The target was a serine/threonine protein kinase from Nocardia stercoris.

Target sequence: MAAAGPAEASTAWGAASVCGSGYWPLDQHSLGISTVYLAYNGSTDCVVNWLDTAHEGQRTFLGADVETAALRQDDYDFYYHYAGPVRLNAPGQCIYWGGMVGTDANHLSGNWQSGASHCN

Starting nanobody (VHH), numbered sequentially along the chain: EVQLVESGGGLVQPGGSLRLSCAASGFTFNVFSMAWFRQAPGKEREGVSGIRLDRGTTYYADSVKGRFTISSDNAKNTVYLQMNSLRPEDTAVYYCARGAKFHLSTLRPEDYDYWGKGTLVTVSS

All structures and binding outcomes described here were computed, not measured.

## Variant 1: G26K and T28S

Both substitutions lay in the binder's CDR1. G26 grazed target N106 and H107, while T28 packed against target L108 and hydrogen-bonded to the backbones of N106 and L108. The variant was predicted to bind worse than the starting design, which remained the incumbent. S28 kept the threonine's contacts and added a bond to the N106 backbone, and K26 brushed only H107. These contacts did not explain the loss, and neither substitution could be singled out.

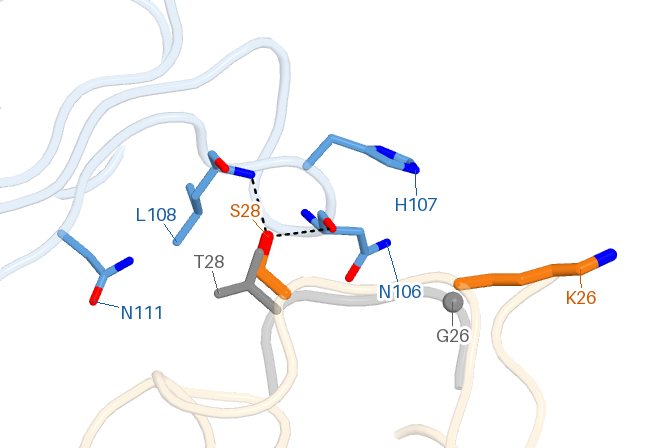
G26K and T28S beside target N106, H107, L108 and N111, with old side chains in gray, new ones in orange and target residues in blue. These views use one predicted model apiece and draw its polar contacts as dashes; a bond that most other predictions lack is treated as absent in the text.

## Variant 2: V31I

V31I enlarged a CDR1 side chain that rested against target M100, L108 and N111. Predicted binding was worse. I31 still touched L108 and N111 but not M100, and binder T28 lost its hydrogen bonds to the target backbone. The extra carbon probably did not fit the available space and displaced the neighbouring stretch of CDR1.

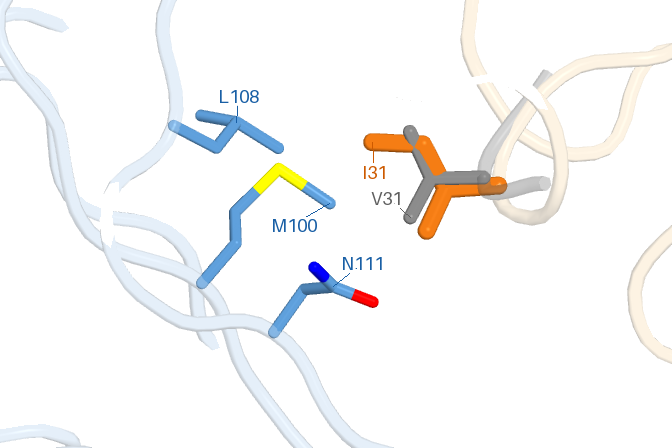
V31I with target M100, L108 and N111.

## Variant 3: R52S

In CDR2, serine replaced R52, which formed a salt bridge with target E67 while lying near the like charge of target R72. This variant was predicted to bind far worse, and it could not be placed reliably on the target. Serine is too short to reproduce the arginine's reach and carries no charge, so losing the salt bridge probably outweighed any relief from repulsion.

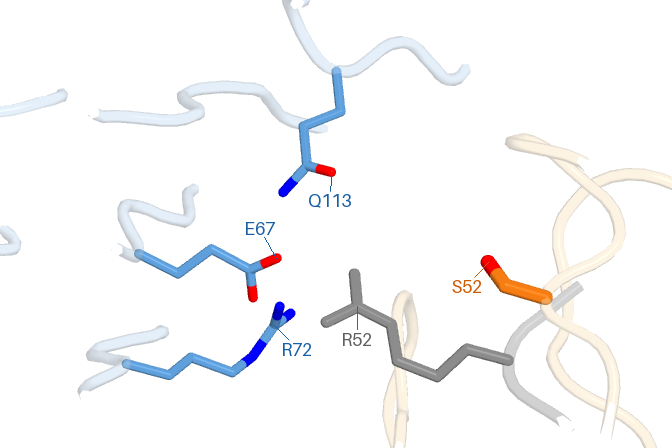
R52S with target E67, R72 and Q113.

## Variant 4: T28G and R55Y

T28G removed the CDR1 side chain that lay against target L108. R55Y replaced a CDR2 arginine that paired with target E67 and leaned on Y96. The combination was predicted to bind far worse and gave no dependable model of the complex. Glycine may have loosened CDR1, and tyrosine could not supply a salt bridge, but the two effects were not separable.

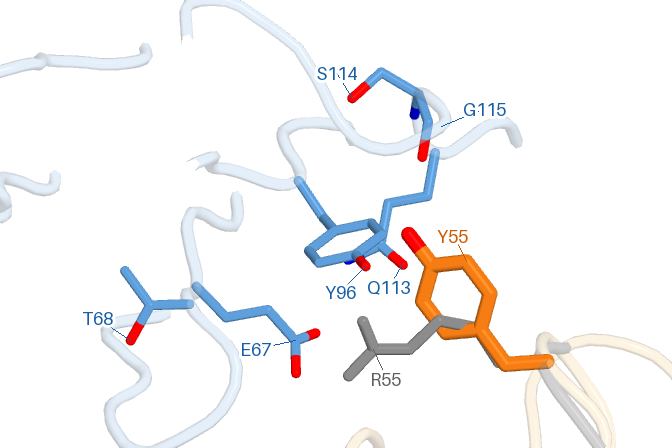
R55Y, with the variant overlaid on the incumbent's pose, near target E67, T68, Y96, Q113, S114 and G115.

## Variant 5: F102L

Leucine was substituted for F102 in CDR3, whose ring sat against target F61, Y76, M100 and A105. Binding was predicted to be far worse, with the binder's position left uncertain. Because leucine is also hydrophobic, the result suggested that this partly aromatic patch needed the size and flat face of a ring.

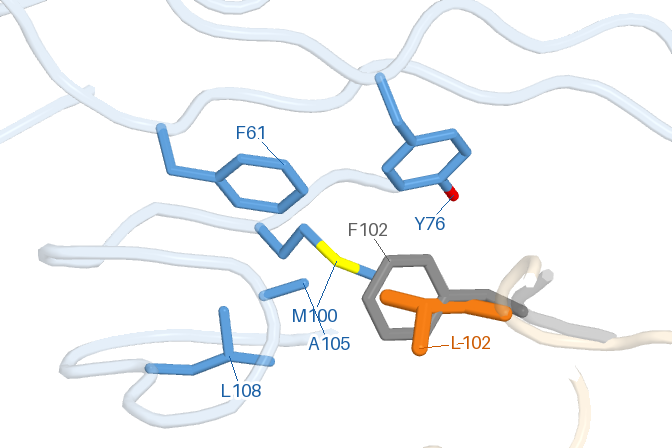
F102L among target F61, Y76, M100, A105 and L108.

## Variant 6: G26S

G26S added a small polar side chain where CDR1 only skimmed target N106 and H107. The variant was predicted to bind about as well as the incumbent and was not adopted. S26 made the same marginal contacts, consistent with a position that had room for serine but offered it no useful partner.

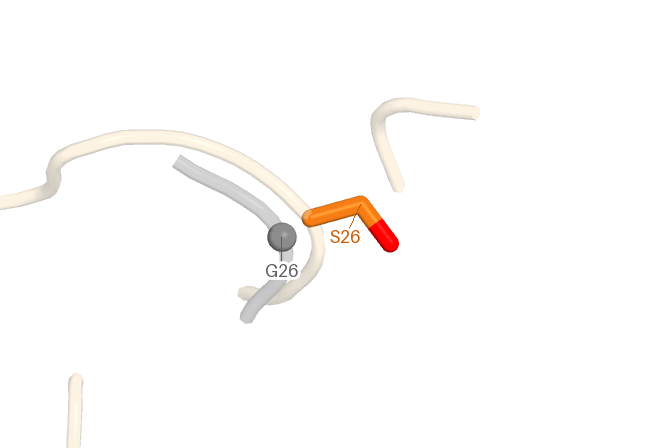
G26S, with no target residue close enough to be drawn.

## Variant 7: F102Y

F102Y added a hydroxyl to the CDR3 ring that contacted target F61, Y76, M100 and A105. The variant was predicted to bind better and became the incumbent. Y102 kept the packing against F61, Y76 and M100 and formed a hydrogen bond to the A105 backbone. The backbone of binder G26 also gained a bond to target H107. Tyrosine probably suited the site because it preserved the aromatic fit while reaching a polar group at the rim of the patch.

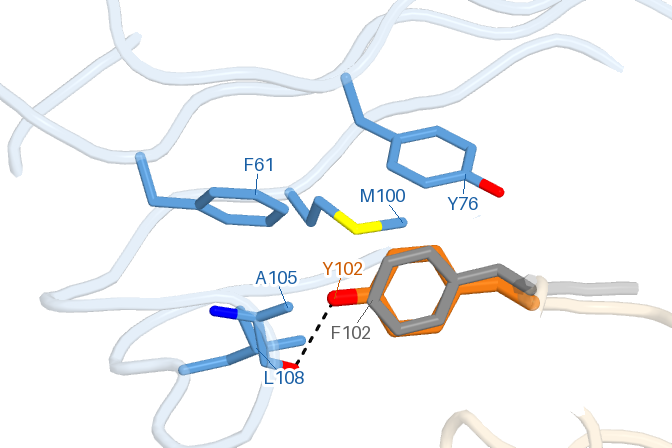
F102Y among target F61, Y76, M100, A105 and L108.

## Variant 8: G26Y and R55Y

Tyrosines replaced G26 in CDR1, whose backbone now bonded to target H107, and R55 in CDR2, which in this incumbent's model only packed against target Y96. The pair was predicted to bind far worse, and no reliable binding arrangement emerged. R55Y had now appeared in two large losses, but never alone. A bulky ring in place of the flexible G26 could also have been responsible.

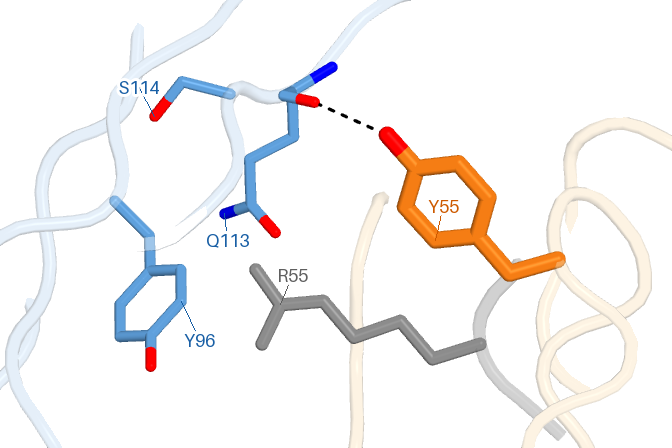
R55Y near target Y96, Q113 and S114.

## Variant 9: K101L

K101L changed the CDR3 residue just before Y102, a lysine with no consistent contact with the target. Predicted binding was far worse, and the complex could not be modelled with confidence. Direct contacts did not account for this. The lysine may have helped to maintain the loop shape that presented Y102.

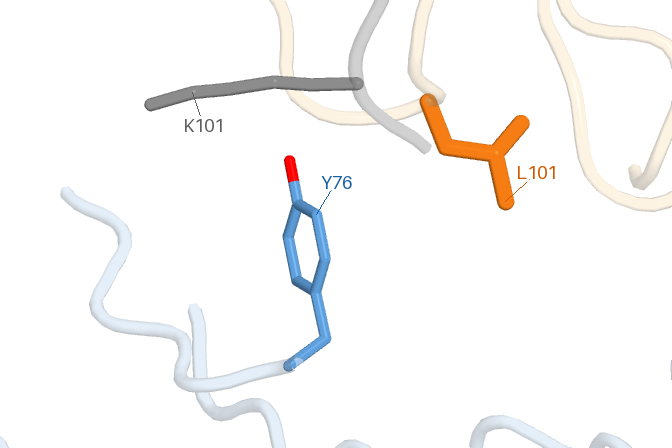
K101L, with the variant overlaid on the incumbent's pose, near target Y76.

## Variant 10: T28K

Lysine replaced T28, which held CDR1 against target L108 and hydrogen-bonded to the backbones of N106 and L108. The variant was predicted to bind far worse, and its placement on the target was unresolved. A long, charged side chain was probably hard to accommodate where the two backbones ran so close, and it lacked threonine's short-reaching hydroxyl.

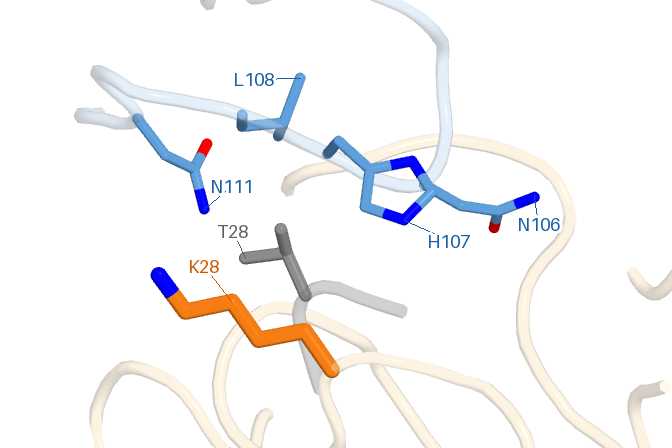
T28K beside target N106, H107, L108 and N111.

## Variant 11: R108D

R108D reversed the charge of a binder CDR3 residue that made no persistent contact with the target. This variant was predicted to bind better, and D108 joined Y102 in the incumbent. The aspartate made no steady contact either, but binder H103 gained a hydrogen bond to target Y76. The benefit was presumably indirect, through CDR3 conformation or overall charge.

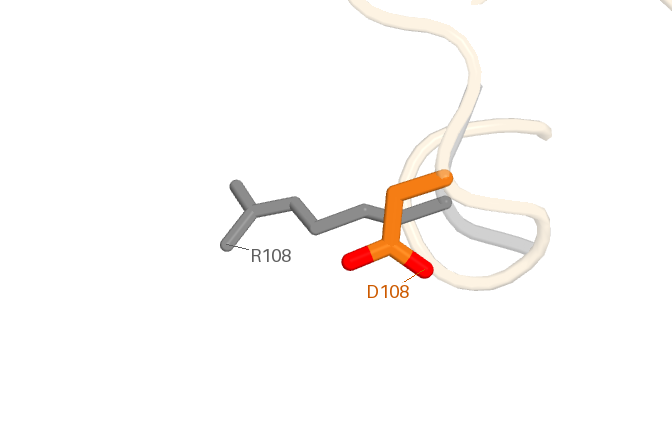
R108D, with no target residue close enough to be drawn.

## Variant 12: D54N and H103Y

D54N neutralised a CDR2 residue that lightly touched target Q113. H103Y replaced a CDR3 histidine that lay against target R72 and hydrogen-bonded to R72 and Y76. Together they were predicted to improve binding, and both were carried forward.

N54 formed a hydrogen bond to Q113. Y103 gave up the histidine's hydrogen bonds but packed against both R72 and target M100, and binder V31 regained contact with M100. The amide may have been a better partner for glutamine, and the larger ring may have extended the packing around Y102, although neither substitution was tested alone.

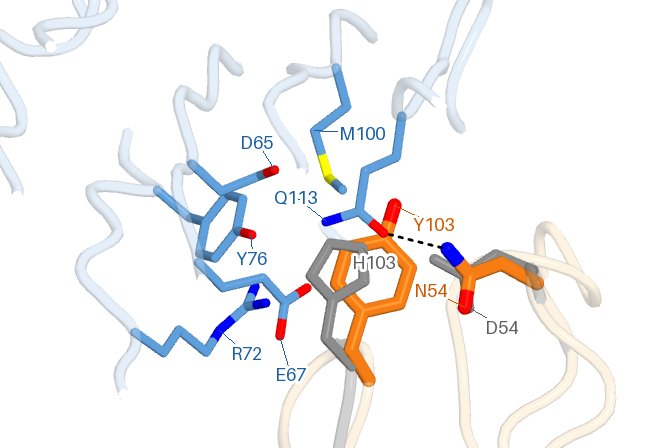
D54N and H103Y with target D65, E67, R72, Y76, M100 and Q113.

## Variant 13: T28S and R55M

T28S removed a methyl group from the CDR1 residue bonded to target N106 and L108. R55M replaced the CDR2 arginine, which in this incumbent both formed a salt bridge with target E67 and touched Y96. The variant was predicted to bind worse. S28 retained all the threonine's contacts, whereas M55 kept only the packing against Y96. The missing salt bridge was a plausible cause, but T28S had also been part of an earlier loss and may have contributed.

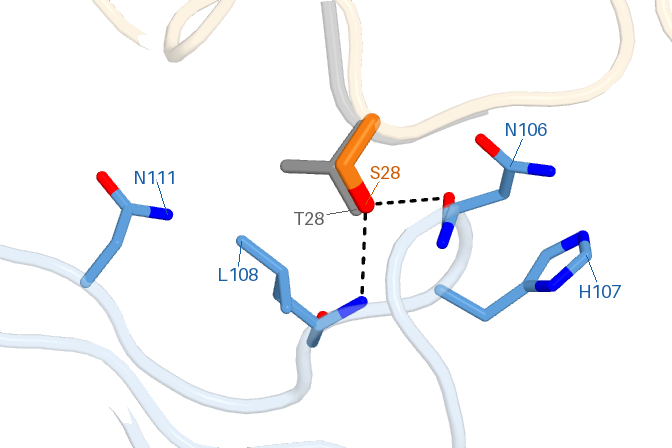
T28S beside target N106, H107, L108 and N111.

## Variant 14: V31T

V31T exchanged a methyl group for a hydroxyl where CDR1 met target M100, L108 and N111. The prediction was for worse binding. T31 touched the same three residues, so the difference probably lay in polarity: a hydroxyl placed against methionine and leucine gives up contact with water for little return.

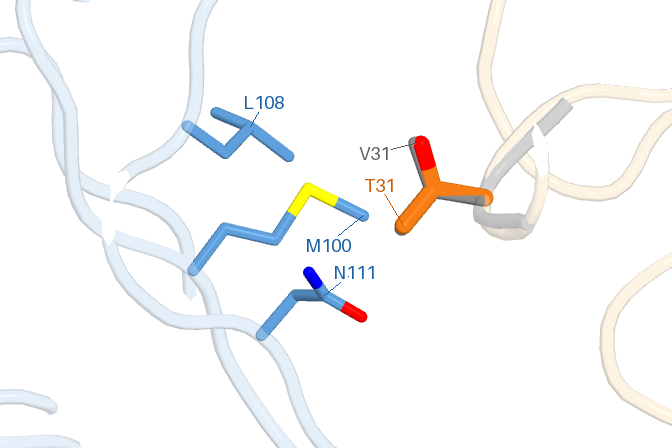
V31T with target M100, L108 and N111.

## Variant 15: Y102R

Arginine replaced Y102, the CDR3 residue that covered target F61, Y76, M100 and A105 and bonded to the A105 backbone. The variant was predicted to bind far worse. R102 kept that hydrogen bond and the contacts with Y76 and M100, but no longer packed against F61 or A105. Binder Y103 lost contact with M100, and binder R52 was no longer close to target R72. The hydrogen bond apparently could not compensate for putting a flexible, charged chain on a largely nonpolar patch.

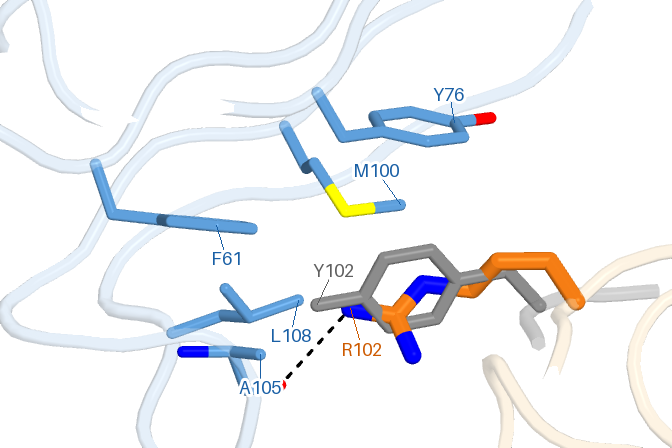
Y102R among target F61, Y76, M100, A105 and L108.

## Variant 16: G26S and R52H

G26S altered the CDR1 residue whose backbone bonded to target H107. R52H replaced the CDR2 arginine that paired with target E67, hydrogen-bonded to Q113 and lay near R72. Binding was predicted to be far worse. S26 preserved the backbone bond, but H52 had no stable contact with the target, and binder Y103 came away from target M100. Since G26S alone had been neutral in an earlier incumbent, the likelier cause was the shorter, mostly uncharged histidine, in agreement with R52S.

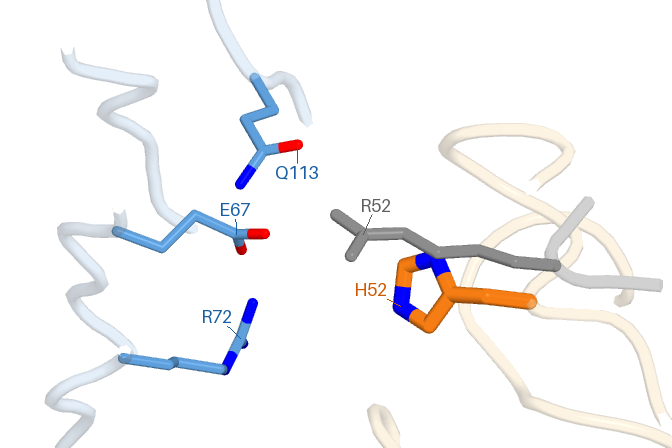
R52H with target E67, R72 and Q113.

## Variant 17: Y102L

Y102L removed both the CDR3 ring lying on target F61, Y76, M100 and A105 and its hydrogen-bonding hydroxyl. The variant was predicted to bind far worse. L102 reached only Y76 and M100, and binder G26 lost its bond to target H107. As with F102L, leucine appeared unable to span the patch.

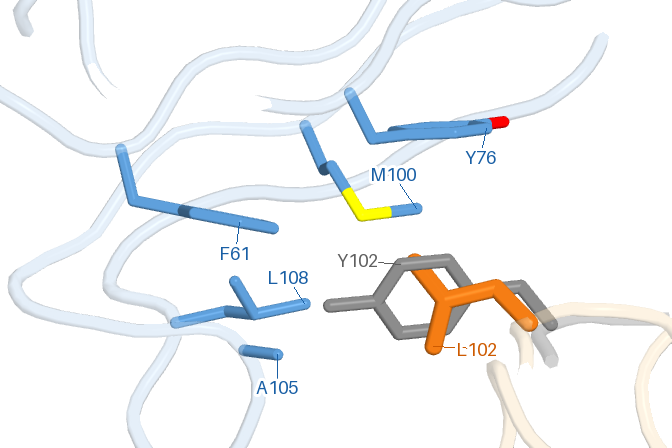
Y102L among target F61, Y76, M100, A105 and L108.

## Final design and the target's preferences

The best design was variant 12, which carried D54N, F102Y, H103Y and R108D. It was predicted to bind far better than the starting nanobody, and its interface was modelled with confidence.

Final sequence: EVQLVESGGGLVQPGGSLRLSCAASGFTFNVFSMAWFRQAPGKEREGVSGIRLNRGTTYYADSVKGRFTISSDNAKNTVYLQMNSLRPEDTAVYYCARGAKYYLSTLDPEDYDYWGKGTLVTVSS

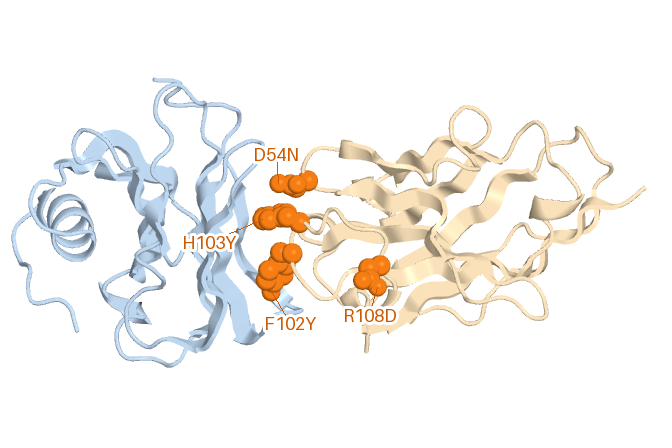
The whole final complex, with the target in pale blue, the binder in pale orange and the side chains that differ from the start as orange spheres.

In CDR3, the predictions favored an aromatic ring at binder position 102, spanning target F61, Y76, M100 and A105. Tyrosine, which also bonded to the A105 backbone, was the best residue tried. They also favored Y103 against target R72 and M100 together with N54 of CDR2 against Q113, although these were supported only as a pair. Away from direct contact, aspartate was preferred to arginine at binder position 108, and lysine to leucine at 101.

In CDR2, the predictions favored long, positively charged side chains facing target E67. The evidence was strongest for R52 and less direct for R55, which was only changed alongside other residues. In CDR1 they favored compact side chains: threonine at 28, alongside the backbone of target N106 and L108, and valine at 31, against M100, L108 and N111. Binder F27 and R98 also contacted target N106, and binder N30 bonded to target N111, but these positions were not varied.

The substitutions to avoid, by these predictions, were leucine or arginine at 102, shorter and uncharged residues at 52, lysine at 28, leucine at 101, and a larger or more polar side chain at 31.